Q: The target is a bacterial transferase hexapeptide repeat protein, or possibly one domain of it: MEDIIRQVYAQWRVAKEQARQECDSRSLPNMAEKYRMCDMFKGTEDLQSLIRLFTSPQGMEFCIKHRFPNIATFRLFKPFNPEKYGVYIDAGIITLRNPGKAVLIGRTNATINCDTLERHEIFLLHGAKAFINASGWAVVSVKGSTGCQQIRNVSGNAVIL

The starting minibinder is: SKEERRLRIVGDLTIIAGQVLKARALGDEKILAFKKNVLESMIEYYRDDLTPEDIAEFESFLN

A model of the two together, with the target as the first chain:
Amino acid sequence: MEDIIRQVYAQWRVAKEQARQECDSRSLPNMAEKYRMCDMFKGTEDLQSLIRLFTSPQGMEFCIKHRFPNIATFRLFKPFNPEKYGVYIDAGIITLRNPGKAVLIGRTNATINCDTLERHEIFLLHGAKAFINASGWAVVSVKGSTGCQQIRNVSGNAVIL
Amino acid sequence: SKEERRLRIVGDLTIIAGQVLKARALGDEKILAFKKNVLESMIEYYRDDLTPEDIAEFESFLN
């Protein structure tokens, strides 16, 4: 685990520098400085902390804009039972009931059923697909990168945001 | 754009604010508490995307 986290940190440093260079090429020095100064990923995180980081607003923006973590990077975590933390990497066809947070990545096609008095957070990355059924009074928030697909089915007093 | 993002967030907050009003009208204290919690959590999550006027407007639904 620590070796993989260290490897991912090294890849992030490369991606961050590439983001800085892209800003320089567009004459956006304020943005370039923000990427240069960014330390959101420390390299000392555990898997749970990385999940929080990668699904934060800043982490999701970075992933969408700068393709980090890419699918190959996420696949490094697959042997470590990421599903324990709600992360589904190339998981195939799955069904989830009332997940609090579900991160669907790559070749994952999930049917997600939400029907409790809870807020459910669904993240779609790297081509993942979801069929989301919300009913009762459930609140479901869905965030996804380009290339992901979702189908929403809402009944009762539920909302999908 | 930054304004397009803000408007999408305001739309989502408006949906939840409407559900607070619906729950209050129905008199369901458990549902009302849940929807207020969702609204409050969303305001905090998106605080940097919202104007002070937006925040004041949506916080008014918590009363």

A: All structures and binding effects discussed here are computer predictions, not laboratory measurements.

Q: Is predicted binding tighter or looser after K22H with K30M?

A: Neither, really. On the binder's first helix, H22 keeps the lysine's contact with target W137 but loses its hydrogen bond to N157. On the second helix, M30 rests against target L117 as K30 does. That hydrogen bond seems dispensable, and the starting design remains the current lead.

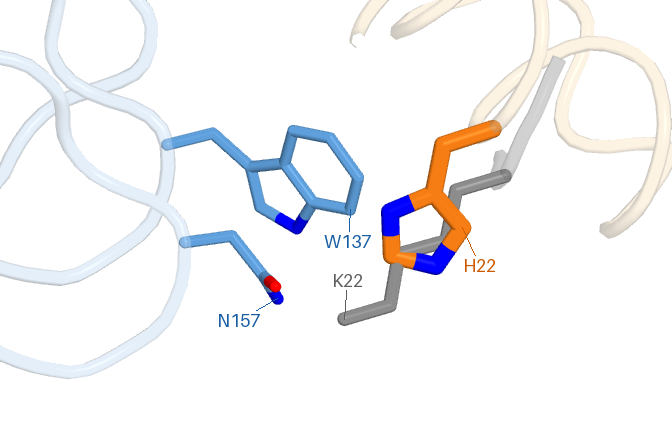
K22H beside target W137 and N157, with the old side chain gray, the new one orange and target residues blue. Only one of the repeated predictions is pictured each time, with dashes for its possible hydrogen bonds; the description keeps to bonds found in a majority of the models.

Q: In the model, does M42G with Y45W tighten or loosen the complex?

A: It loosens it, and no reliable binding pose emerges. In the current lead's second helix, M42 lies against target L161, while Y45 touches P57 and hydrogen-bonds to K143. Glycine removes a hydrophobic side chain and tends to destabilize helices; tryptophan adds bulk and lacks tyrosine's hydroxyl. Either could be responsible, and both are dropped.

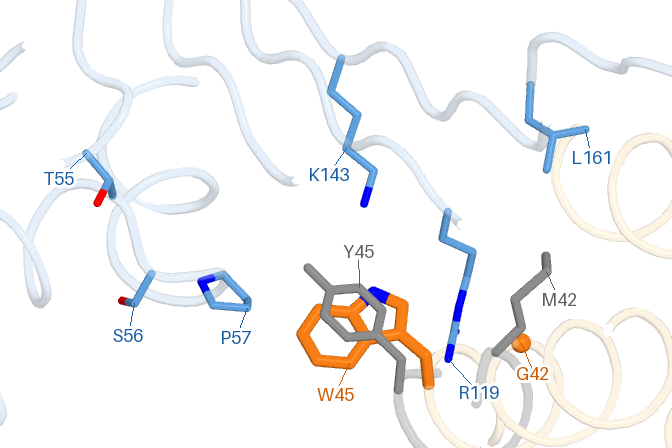
M42G and Y45W near target P57, R119, K143 and L161.

Q: With E59R, would the binder be expected to hold on more firmly?

A: No, about as firmly as before. This position on the third helix has no lasting contact with the target with either charge. The change is not kept.

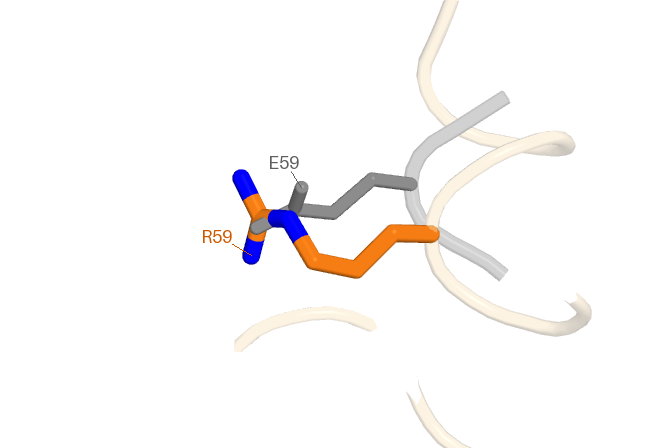
E59R, with no target residue close enough to show.

Q: Tighter or looser predicted binding after Q19E with S41N?

A: Much looser, and the model cannot place the binder reliably. Binder Q19, on the first helix, normally lies against target V159 and hydrogen-bonds to the backbone of N157. S41, on the second, only grazes R119. Glutamate lacks glutamine's hydrogen-bond donor and adds a charge, making it the likelier cause, though S41N may contribute. Both are discarded.

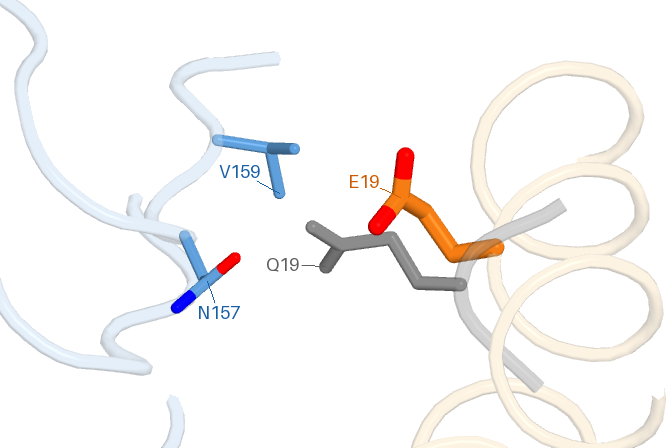
Q19E beside target N157 and V159.

Q: Does K30M alone tighten or loosen the modelled complex?

A: Neither. Methionine meets target L117 much as lysine's hydrocarbon stem does, suggesting the charge matters little. Binder V38 loses contact with target V139 at no evident cost. K30 stays.

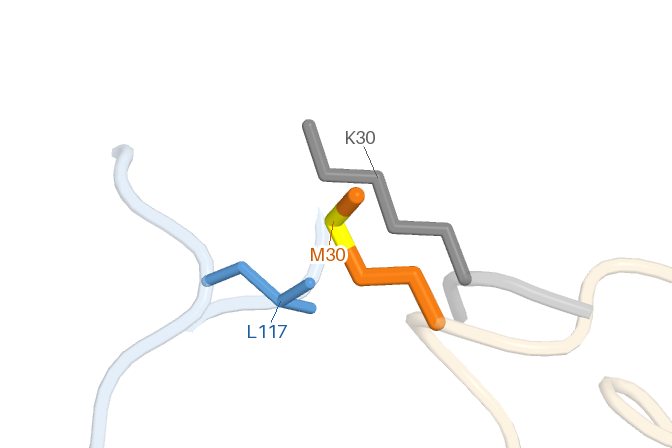
K30M beside target L117.

Q: Would I15T give a firmer predicted hold?

A: Yes, a firmer one. Like isoleucine, threonine at this first-helix position sits against V159 and L161 on a target strand. It keeps the branched shape while being smaller and more polar, which may fit better, but the contacts do not explain the gain. Binder V38 again loses touch with V139. This mutant becomes the current lead.

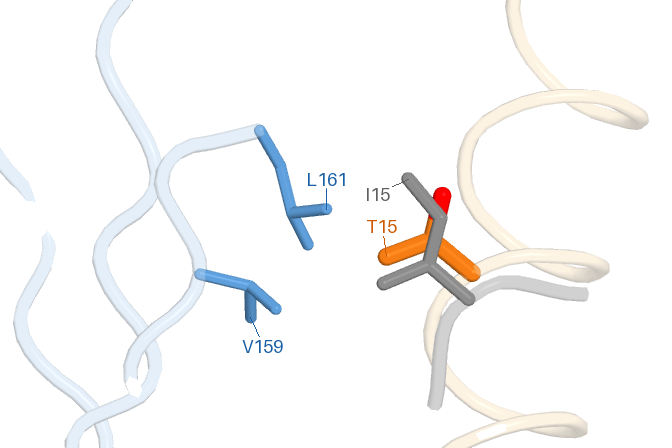
I15T beside target V159 and L161.

Q: Is predicted binding tighter or looser after T15I with I31W?

A: Far looser, with no dependable pose. T15I merely restores the starting residue beside target V159 and L161, which is compatible with a docked complex, so the lost pose points to I31W. Binder I31, on the second helix, nestles against target L117 and W137, where tryptophan is probably too large. T15 and I31 stay.

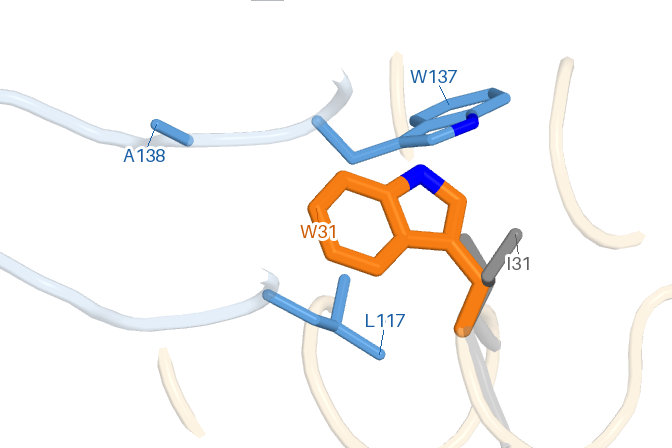
I31W overlaid on the current lead's pose, near target L117, W137 and A138.

Q: In the model, does A56R tighten or loosen the complex?

A: Neither. Like position 59, this is a third-helix site, and even arginine's long side chain finds no steady partner on the target. The current lead stands.

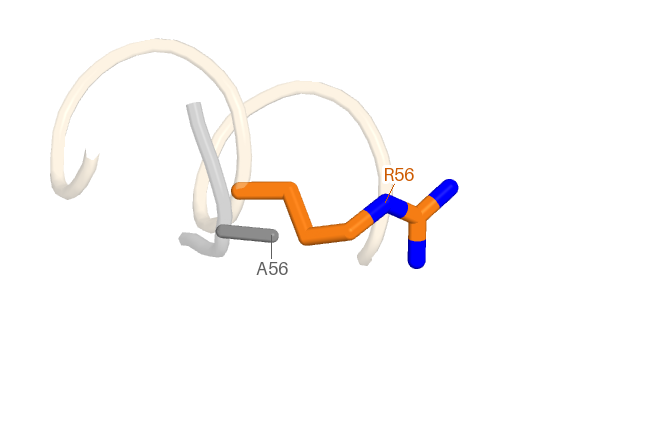
A56R, with no target residue near enough to draw.

Q: Would the binder be expected to grip more firmly with I31N and V38I?

A: No, far less firmly, and its placement becomes uncertain. Asparagine puts a polar amide where I31 meets the hydrophobic side chains of target L117 and W137. V38I enlarges a second-helix residue that just brushes R119 and V139. Lost packing at 31 is a plausible cause, but the changes are not separated. Neither is kept.

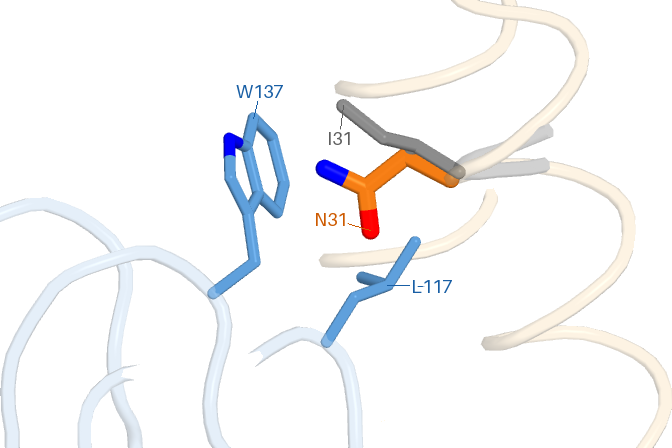
I31N overlaid on the current lead's pose, beside target L117 and W137.

Q: Tighter or looser predicted binding after R8S with K35L?

A: Much tighter. Binder position 8, on the first helix, makes no steady target contact as either residue. On the second helix, K35 touches target W137 and V139 and hydrogen-bonds to the W137 backbone. L35 keeps only the packing against W137, while binder A23 newly reaches that residue too.

Replacing a charge with leucine may let both helices settle around the tryptophan, outweighing the lost hydrogen bond. R8S could also contribute, however, so the credit belongs to the pair. Both enter the current lead.

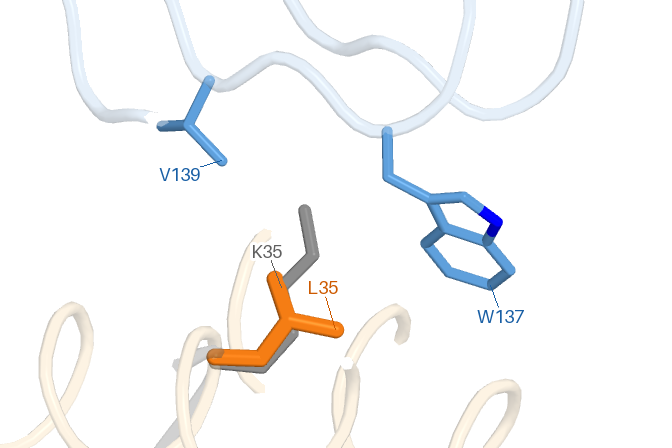
K35L beside target W137 and V139.

Q: Does R5H tighten or loosen the modelled complex?

A: Neither. R5, early in the binder's first helix, only skims target E61, and histidine makes no lasting contact. Despite the opposite charges, that pairing apparently adds little. R5 stays.

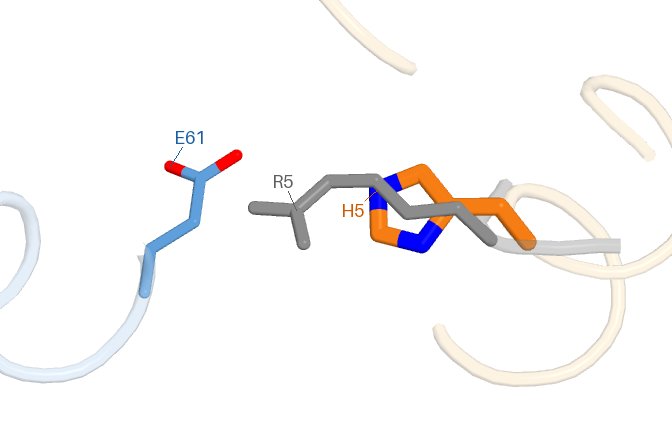
R5H near target E61.

Q: Would I31M make the predicted hold firmer?

A: No, much weaker. Methionine still touches target L117 and W137, so the contacts alone do not explain the drop. It is hydrophobic too, but unbranched and more flexible. Together with the tryptophan and asparagine mutants, this suggests that the site favors isoleucine's particular shape. I31 is retained.

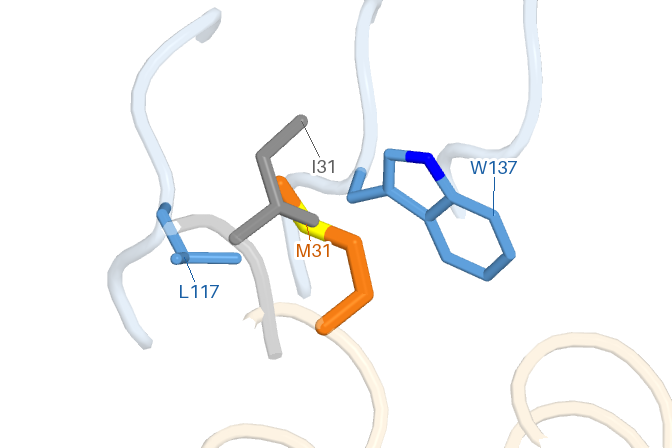
I31M beside target L117 and W137.

Q: Is predicted binding tighter or looser after Q19E with K22E?

A: Far looser, without a trustworthy pose. Both original binder residues hydrogen-bond to target N157, with Q19 also resting on V159 and K22 on W137. Two glutamates remove those donors and stack negative charges a helical turn apart. Both mutants containing Q19E fare badly, which casts suspicion on it without isolating it. The current lead is unchanged.

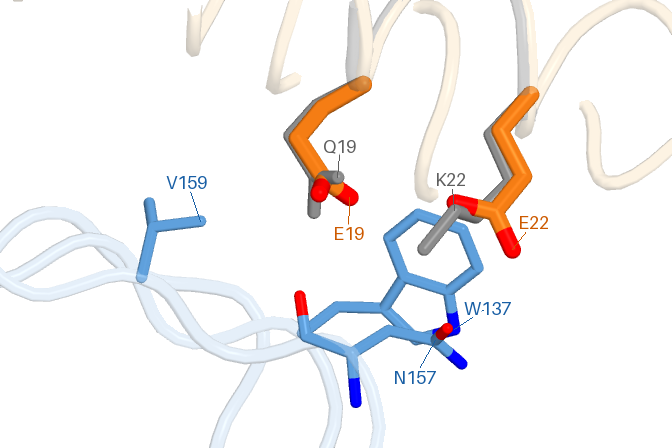
Q19E and K22E overlaid on the current lead's pose, near target W137, N157 and V159.

Q: In the model, does T15Y with I31Y tighten or loosen the complex?

A: It loosens it greatly, leaving no well-defined pose. Large rings replace compact binder side chains at 15, against target V159 and L161, and at 31, against L117 and W137. Crowding is plausible at either site, and the changes are not separated. Both are dropped.

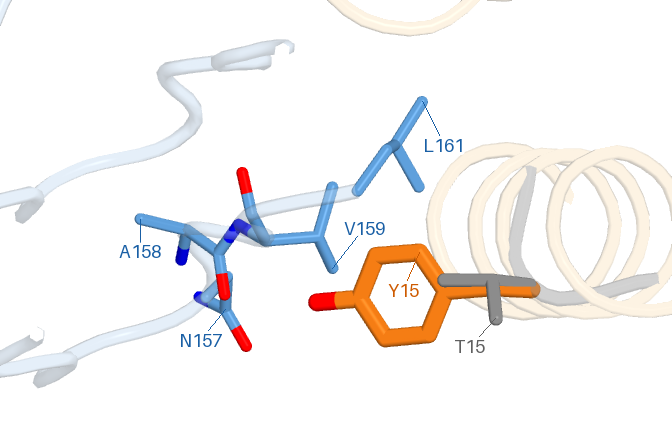
T15Y overlaid on the current lead's pose, near target N157, A158, V159 and L161.

Q: Would the binder be expected to hold more firmly with M42R?

A: No, less firmly. Arginine still reaches target L161, but binder I16 loses its contact with V139. A charge beside this hydrophobic patch, and near target R119, may disturb the fit. Neither arginine nor the earlier glycine offers methionine's nonpolar bulk. M42 stays.

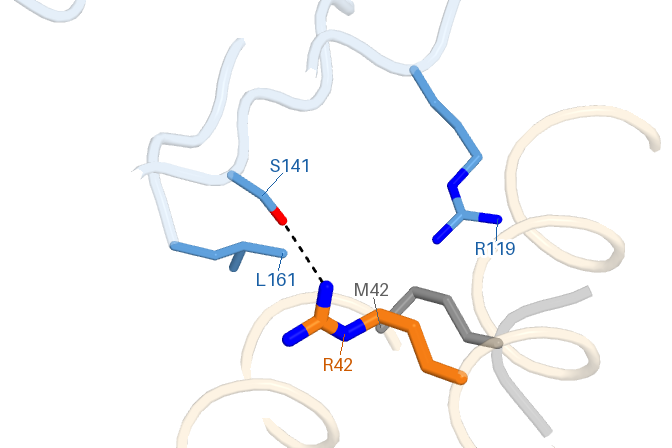
M42R near target R119, S141 and L161.

Q: Tighter or looser predicted binding after D12S with V38I?

A: Looser. On the first helix, S12 touches target L161 as D12 does. I38 keeps the valine's contact with R119 and also reaches V139. The added contact does not make the pair an improvement, and it is unclear which change is costly. Neither is carried forward.

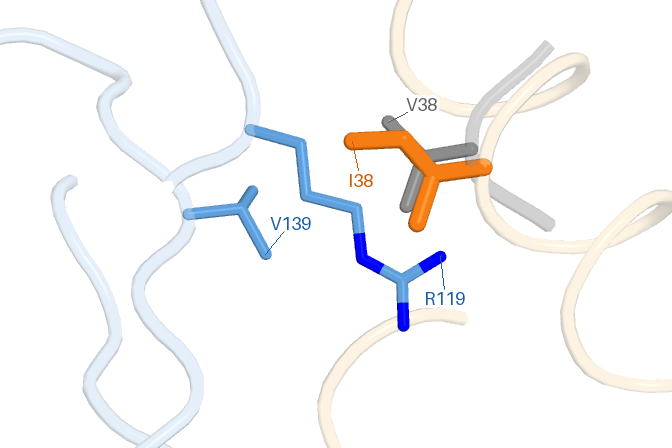
V38I beside target R119 and V139.

Q: Which design comes out best overall?

A: The one carrying R8S, I15T and K35L. It has a confidently modelled interface and is predicted to bind much more tightly than the start.

Its sequence is: SKEERRLSIVGDLTTIAGQVLKARALGDEKILAFLKNVLESMIEYYRDDLTPEDIAEFESFLN

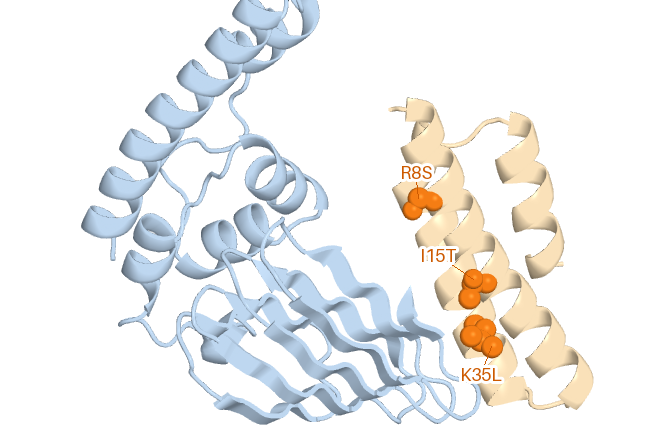
The final complex, with the target pale blue, the binder pale orange and side chains that differ from the start as orange spheres.

Q: What does this target want from a binder?

A: The predictions favor two helices presenting closely fitted, mostly nonpolar side chains. Around target L117 and W137, that means isoleucine at binder 31 and leucine at 35, the latter assessed only alongside R8S. Binder A23, L26, F34 and the stems of K22 and K30 complete that patch.

Across target V139, V159 and L161, the model favors compact threonine at 15 and nonpolar methionine at 42, supported by D12 and I16. Neutral Q19 seems worth keeping for its hydrogen bond to the target's N157 backbone. Binder V38 and Y45 extend the interface to target R119 and P57. The changes at binder 5, 30, 56 and 59 make little difference.

The predictions argue against replacing I31, even with methionine, or putting arginine at 42. On the less certain evidence of paired changes, they also discourage glutamate at 19, a large ring at 15, and the combinations M42G with Y45W and D12S with V38I.